Client: How does a binder grip a serine-rich loop flanked by acidic residues and an oily patch? Polar groups that lose their water need new partners, while nonpolar ones need a close fit. That is the problem at this site on a YjcQ family protein from Eubacteriales.

The target sequence is: MFKSTKEFDSAMKDILVQIRDGIAVNSLSSSIDEGDFNAALAECVDRRYLSGLSYQRTMDGKPHFSLTDVRVTYSGLTFIESH

The starting nanobody is: QVQLQESGGGLVQAGGSLRLSCAASGSTDSIIAMGWYRQAPGKQRELVAVIGIGRIIYADSVKGRFTISRDNAKNTVYLQMDSLRPEDTAVYYCNAAVFDGTLRRYWGQGTQVTVSS

Computed backbone of the complex, before any changes:
Amino acid sequence: MFKSTKEFDSAMKDILVQIRDGIAVNSLSSSIDEGDFNAALAECVDRRYLSGLSYQRTMDGKPHFSLTDVRVTYSGLTFIESH
Amino acid sequence: QVQLQESGGGLVQAGGSLRLSCAASGSTDSIIAMGWYRQAPGKQRELVAVIGIGRIIYADSVKGRFTISRDNAKNTVYLQMDSLRPEDTAVYYCNAAVFDGTLRRYWGQGTQVTVSS
Repeated sequence: MFKSTKEFDSAMKDILVQIRDGIAVNSLSSSIDEGDFNAALAECVDRRYLSGLSYQRTMDGKPHFSLTDVRVTYSGLTFIESH
Repeated sequence: QVQLQESGGGLVQAGGSLRLSCAASGSTDSIIAMGWYRQAPGKQRELVAVIGIGRIIYADSVKGRFTISRDNAKNTVYLQMDSLRPEDTAVYYCNAAVFDGTLRRYWGQGTQVTVSS
């Protein structure tokens, strides 16, 4: 679990930067815990920083993602620039 | 499902070198990154190095001394540890990250590295 909003924002930025730079979602690298990564990716979807990506939560609360044509949105780019 | 087999740990004098290996088997086509973490007694597990597609991440404490590499033909990741220090003493765990609708991490059983002064 992230200790601060700053750590959460950093995780989202790292995801968005990789996707902006051409890395497919199913090829993203990260050093953080799997739960934290999946939460950050889901938040990027919820905030509409990414298009072409959706998820459903299972009964255990974990997100399961579906990909079509994932792109960073304009608001995602603005987030990268300000954080 | 992914299984990880670690090897190469042991006892070494300060200033020495070790090379750790981790062979992955099972559903290896879905592996998007492999890496090494370590845990010293009484401390939390910490990142050492991760190698993904087009990107390598090192902990600051090992930059310039440790090198991660991967042999895709063997589904094996290596950690070359040079200029070892007593504070590198820990159990080293191999990790593989898989993305199949969600990120999952698989862990090896760990290999002990002990650096004597």

Consultant: The structures here are predictions, and every verdict on binding is computed from them, not measured. Numbering runs sequentially along each chain, without an antibody scheme. Each mutant is compared with the working design, the best one so far.

Client: What does R55E, in the binder's CDR2, do to the strength of the complex?

Consultant: It is predicted to weaken it greatly. Binder Arg55 forms a salt bridge with target Asp14, rests against Gln18 and hydrogen bonds to the side chain and backbone of Ser29. With glutamate, no reliable complex emerges, plausibly because an acid would now face an acid.

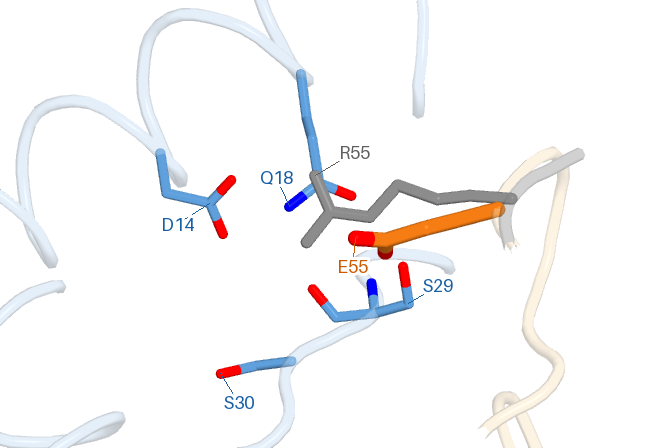
R55E overlaid on the earlier pose near target Asp14, Gln18 and Ser29, with the old side chain gray, the new one orange and target residues blue. Throughout, dashed lines are the polar contacts of just the one model drawn; the text counts only contacts that most of the models share.

Client: Would you expect I32N, in CDR1, to help this binder engage the target?

Consultant: Yes, it should help. Binder Ile32 simply lies against target Asn26 and Ser27. Asparagine keeps the Ser27 contact and hydrogen bonds to the backbone of Asn26 and Leu28, so its amide seems to satisfy polar groups that a hydrocarbon cannot. Binder Phe99 also gains contact with target Phe37, and binder Thr102 with target His64. I32N joins the working design.

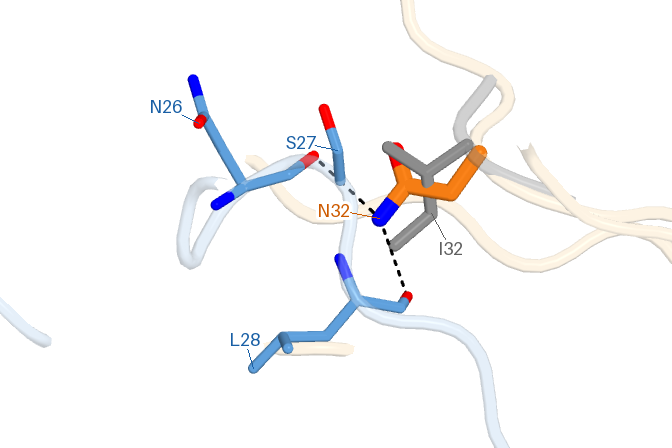
I32N beside target Asn26, Ser27 and Leu28.

Client: How would binding shift if the binder took on R105V in CDR3?

Consultant: It would likely weaken sharply. Binder Arg105 hydrogen bonds to the backbone of target Ser30 and Ile32, while its own backbone bonds to Glu34. Valine's side chain is short and cannot donate hydrogen bonds, which may be why the mutant has no convincing placement.

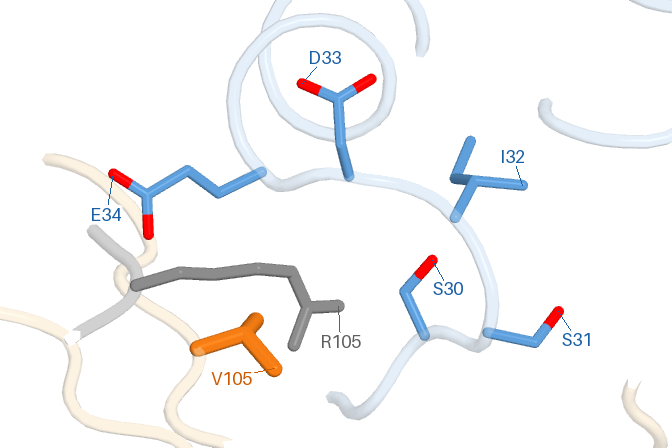
R105V beside the target stretch from Ser30 to Glu34.

Client: What does A97V, also in CDR3, do to the complex?

Consultant: It weakens it severely in the prediction. Binder Ala97 has no consistent contact with the target, yet valine leaves the binding arrangement uncertain. The contacts don't explain this, though a branched side chain might crowd the base of CDR3.

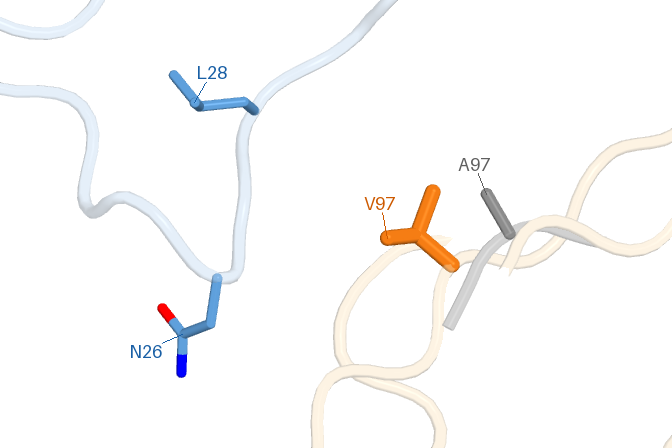
A97V with target Asn26 and Leu28.

Client: Would you expect I57L, in CDR2, to help?

Consultant: No, it should hinder engagement considerably. Binder Ile57 sits against target Ser31. Leucine makes no lasting contact, and binder Val50 loses touch with Ser31 too. The two isomers branch at different points, so shape may matter, but these small losses hardly account for so large a drop.

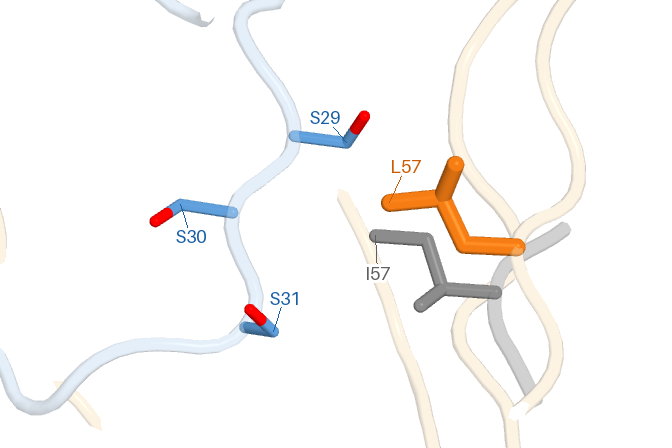
I57L near target Ser29, Ser30 and Ser31.

Client: How would binding shift with R55E, now that the binder carries Asn32?

Consultant: It would likely weaken drastically again. In this working design, binder Arg55 pairs with target Asp14 and both touches and hydrogen bonds to Gln18. Glutamate gives no dependable pose, so Asn32 apparently cannot compensate for the charge reversal.

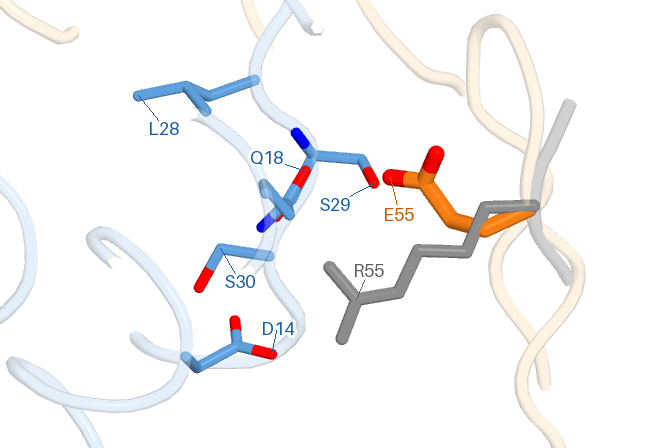
R55E overlaid on the earlier pose near target Asp14, Gln18 and Ser29.

Client: What does R55K do to the strength of the complex?

Consultant: The prediction is a far weaker complex. Lysine keeps the positive charge, yet no credible binding mode replaces the one in which arginine meets target Asp14 and Gln18. Charge alone therefore seems insufficient. Arginine's flat guanidinium reaches farther and spreads its hydrogen bonds more widely than lysine's amine.

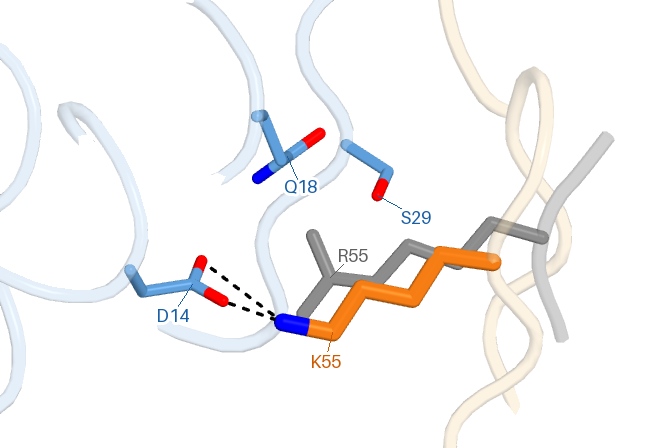
R55K near target Asp14, Gln18 and Ser29.

Client: Would you expect I53Y, in CDR2, to help the binder engage?

Consultant: No, predicted engagement seems about the same. Binder Ile53 leans on target Ser27, and tyrosine does likewise. The larger ring appears to fit without finding a new partner, so the working design keeps isoleucine.

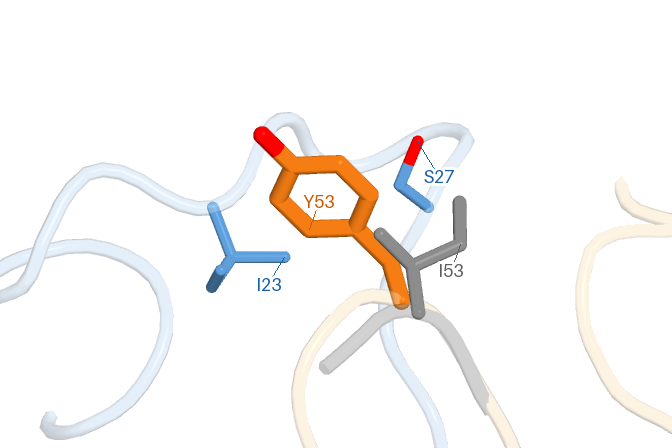
I53Y beside target Ile23 and Ser27.

Client: How would binding shift if the binder took on R105Q?

Consultant: It would likely become much weaker. Arginine's bonds to the backbone of target Ser30 and Ile32 give way to a complex that cannot be placed with confidence. Glutamine can donate hydrogen bonds, but it is shorter and neutral, so polarity alone is apparently not enough.

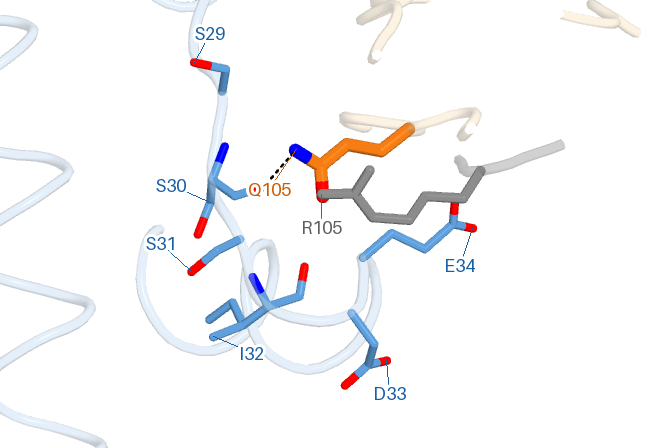
R105Q beside the target stretch from Ser29 to Glu34.

Client: What does F99L, in CDR3, do to the complex?

Consultant: It is predicted to weaken it greatly. Binder Phe99 nestles among target Val25, Asn26, Phe37, Leu41 and Phe65, a mostly nonpolar patch. Leucine yields no trustworthy pose. Although hydrophobic, it probably fills too little space and lacks a ring to set against the target's aromatics.

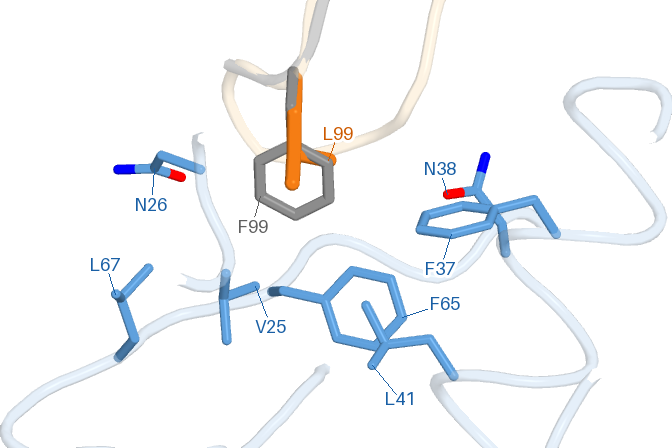
F99L among target Val25, Asn26, Phe37, Leu41 and Phe65.

Client: Would you expect G52R, in CDR2, to help?

Consultant: No, it should hinder engagement badly. Binder Gly52 only grazes target Ser29, and with arginine the binder finds no settled position. A glycine this close to the target loop may leave no room for a long side chain.

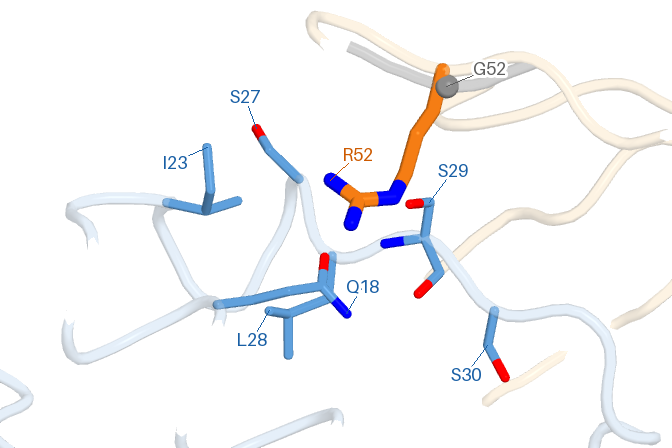
G52R overlaid on the earlier pose near target Gln18, Ile23 and Ser27 through Ser30.

Client: How would binding shift with R105S?

Consultant: It would likely fall steeply. No reliable pose emerges for this mutant. Serine's small hydroxyl presumably cannot span the backbone of target Ser30 and Ile32 as arginine does.

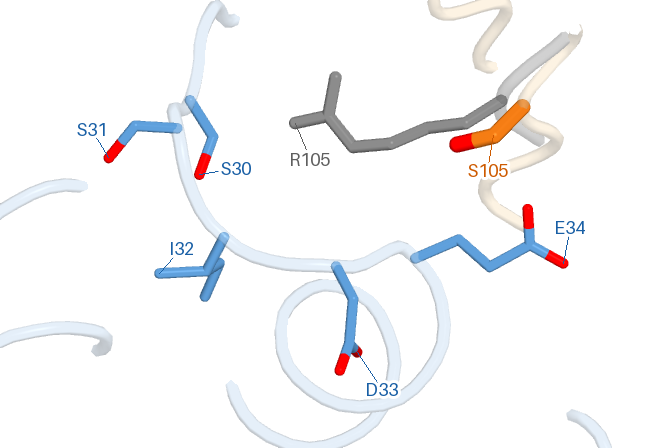
R105S overlaid on the earlier pose beside target Ser30 through Glu34.

Client: What does G54A, in CDR2, do to the strength of the complex?

Consultant: It strengthens it, according to the prediction. Binder Gly54 has no persistent target contact, whereas alanine's methyl meets target Ile23. That nonpolar pairing is a plausible source of the gain, and alanine may also stiffen the loop. Binder Val50 loses its contact with target Ser31, which suggests that contact is dispensable. G54A joins I32N in the working design.

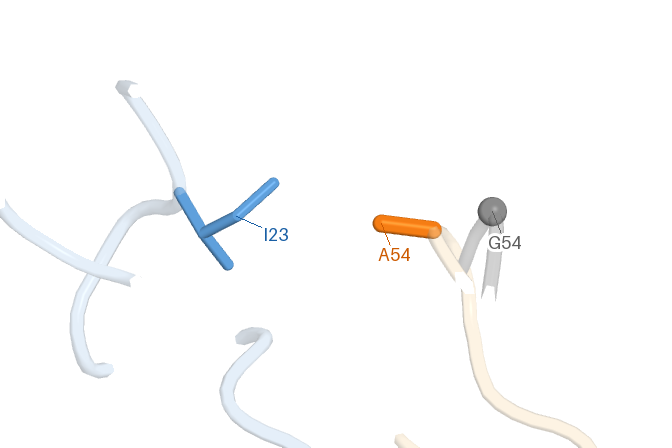
G54A beside target Ile23.

Client: With Ala54 in place, would you expect R105V to help?

Consultant: No, it should still hinder engagement severely. Binder Arg105 holds the backbone of target Ser30 and Ile32 here too, and valine again leaves the pose unresolved. The added methyl in CDR2 seems no substitute for those bonds.

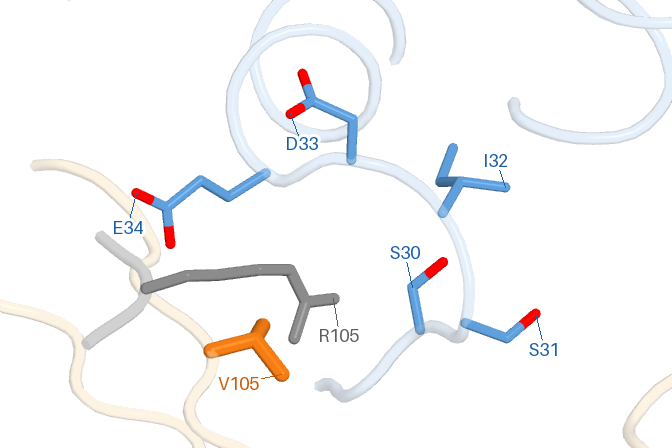
R105V near target Ser30, Ile32 and Glu34.

Client: How would binding shift if this working design took on A97V?

Consultant: It would likely weaken sharply. As before, binder Ala97 makes no regular target contact, and valine gives no convincing complex. The repeat suggests a need for a small residue here, though the contacts don't show why.

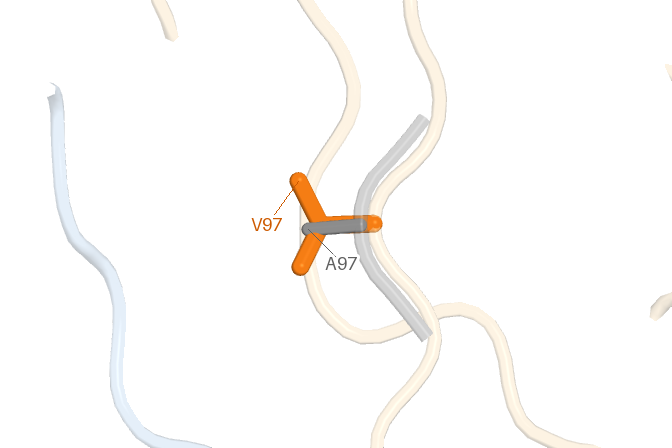
A97V, with no target residue close enough to be drawn.

Client: What does R105S do to the complex alongside Ala54?

Consultant: It is predicted to weaken it, though less drastically than before. Serine touches target Ser29 and bonds to the Ser30 backbone, but arginine's bond to target Ile32 and the main-chain bond to Glu34 are gone.

The binder also shifts. Its Asn32 gains contact with target Asn26, its Ala33 with Ser27, and its Arg55 bonds to the Gly22 backbone. Meanwhile, binder Asn32 loses its bond to target Leu28, and framework residues Tyr37 and Leu47 let go of target Ser31. Arginine thus appears to help position the whole binder.

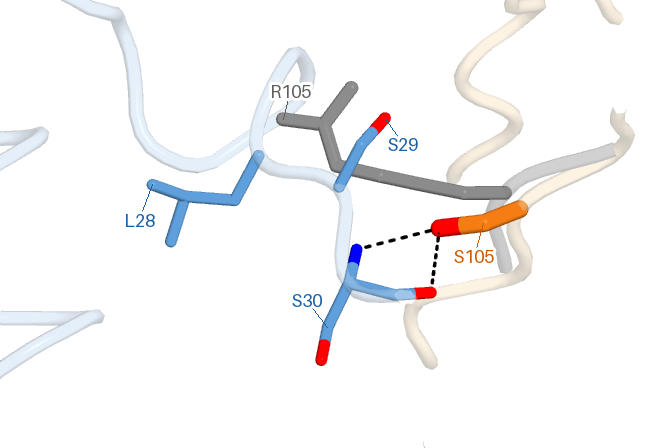
R105S near target Leu28, Ser29 and Ser30, with the old binder overlaid on the new pose.

Client: Would you expect F99L to help in the Ala54 background?

Consultant: No, it should hinder engagement greatly here as well. Binder Phe99 still lies against target Val25, Asn26, Phe37, Leu41 and Phe65, and leucine again has no dependable pose. This supports the inference that the patch needs a broad ring.

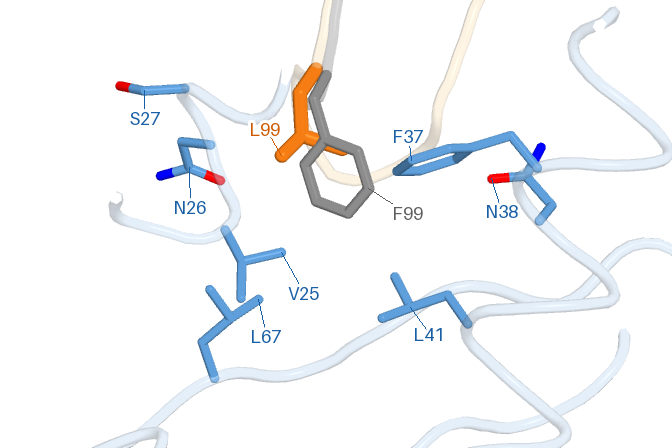
F99L overlaid on the earlier pose near target Val25, Asn26, Phe37 and Leu41.

Client: How would binding shift if the binder took on N32E?

Consultant: It would likely weaken. Glutamate touches target Asn26 and Ser27 and keeps a hydrogen bond to the Leu28 backbone, but loses the one to the Asn26 backbone. Binder Val50 gains contact with target Ser31, and binder Ile57 with Ser30, without making up the difference. An amide both donates and accepts hydrogen bonds, while a carboxylate only accepts, which may explain why asparagine suits this loop better. Asn32 stays.

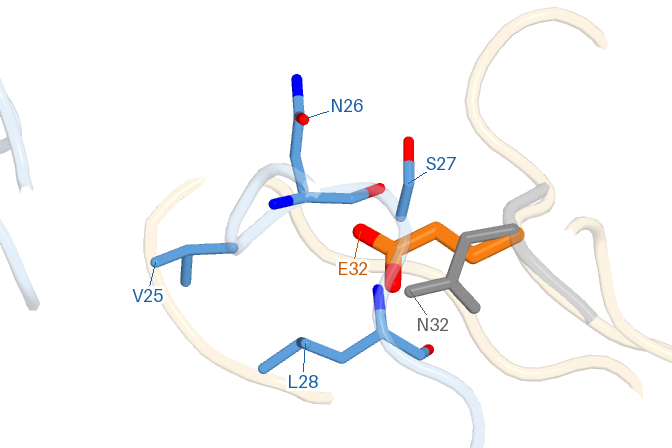
N32E beside target Val25 through Leu28.

Client: Which design comes out best overall?

Consultant: The one carrying I32N and G54A. Its predicted binding is far better than that of the starting nanobody, although confidence in the modelled interface is only moderate.

Its sequence is: QVQLQESGGGLVQAGGSLRLSCAASGSTDSINAMGWYRQAPGKQRELVAVIGIARIIYADSVKGRFTISRDNAKNTVYLQMDSLRPEDTAVYYCNAAVFDGTLRRYWGQGTQVTVSS

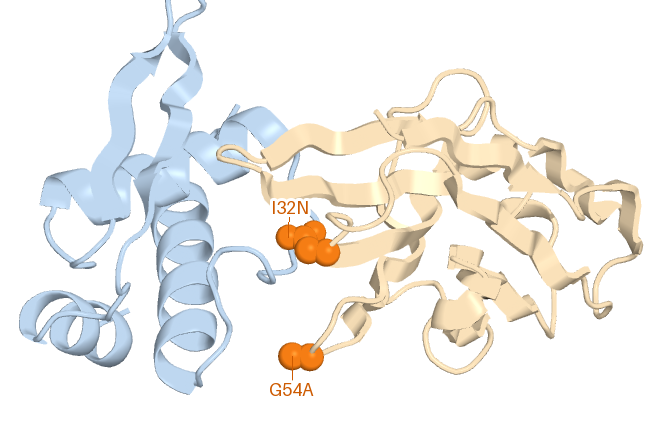
The whole final complex, with the target pale blue, the binder pale orange and the side chains that differ from the start shown as orange spheres.

Client: So what does this target want from a binder?

Consultant: The predictions favor three anchors on the binder. Arg55 meets target Asp14, Gln18 and Ser29, and Arg105 holds the backbone of target Ser30 and Ile32. Both positions seem to need arginine's reach and hydrogen bonding. Phe99 supplies an aromatic ring for the patch formed by target Val25, Phe37, Leu41 and Phe65.

Around those anchors, they favor a short neutral amide at binder position 32 for the target loop's backbone, and a methyl at 54 against target Ile23. Position 53 accepts isoleucine or tyrosine. Binder Gly101, Thr102 and Leu103 engage the target around Asn38 and Phe65, while binder Tyr37 and Leu47 meet target Ser31, but no replacement tests their importance.

The predictions argue against acids at binder positions 32 and 55, shorter residues at 105, and added bulk at Gly52 or Ala97. They also warn against assuming that similar residues are interchangeable, since R55K, I57L and F99L each bring a large loss in computed binding.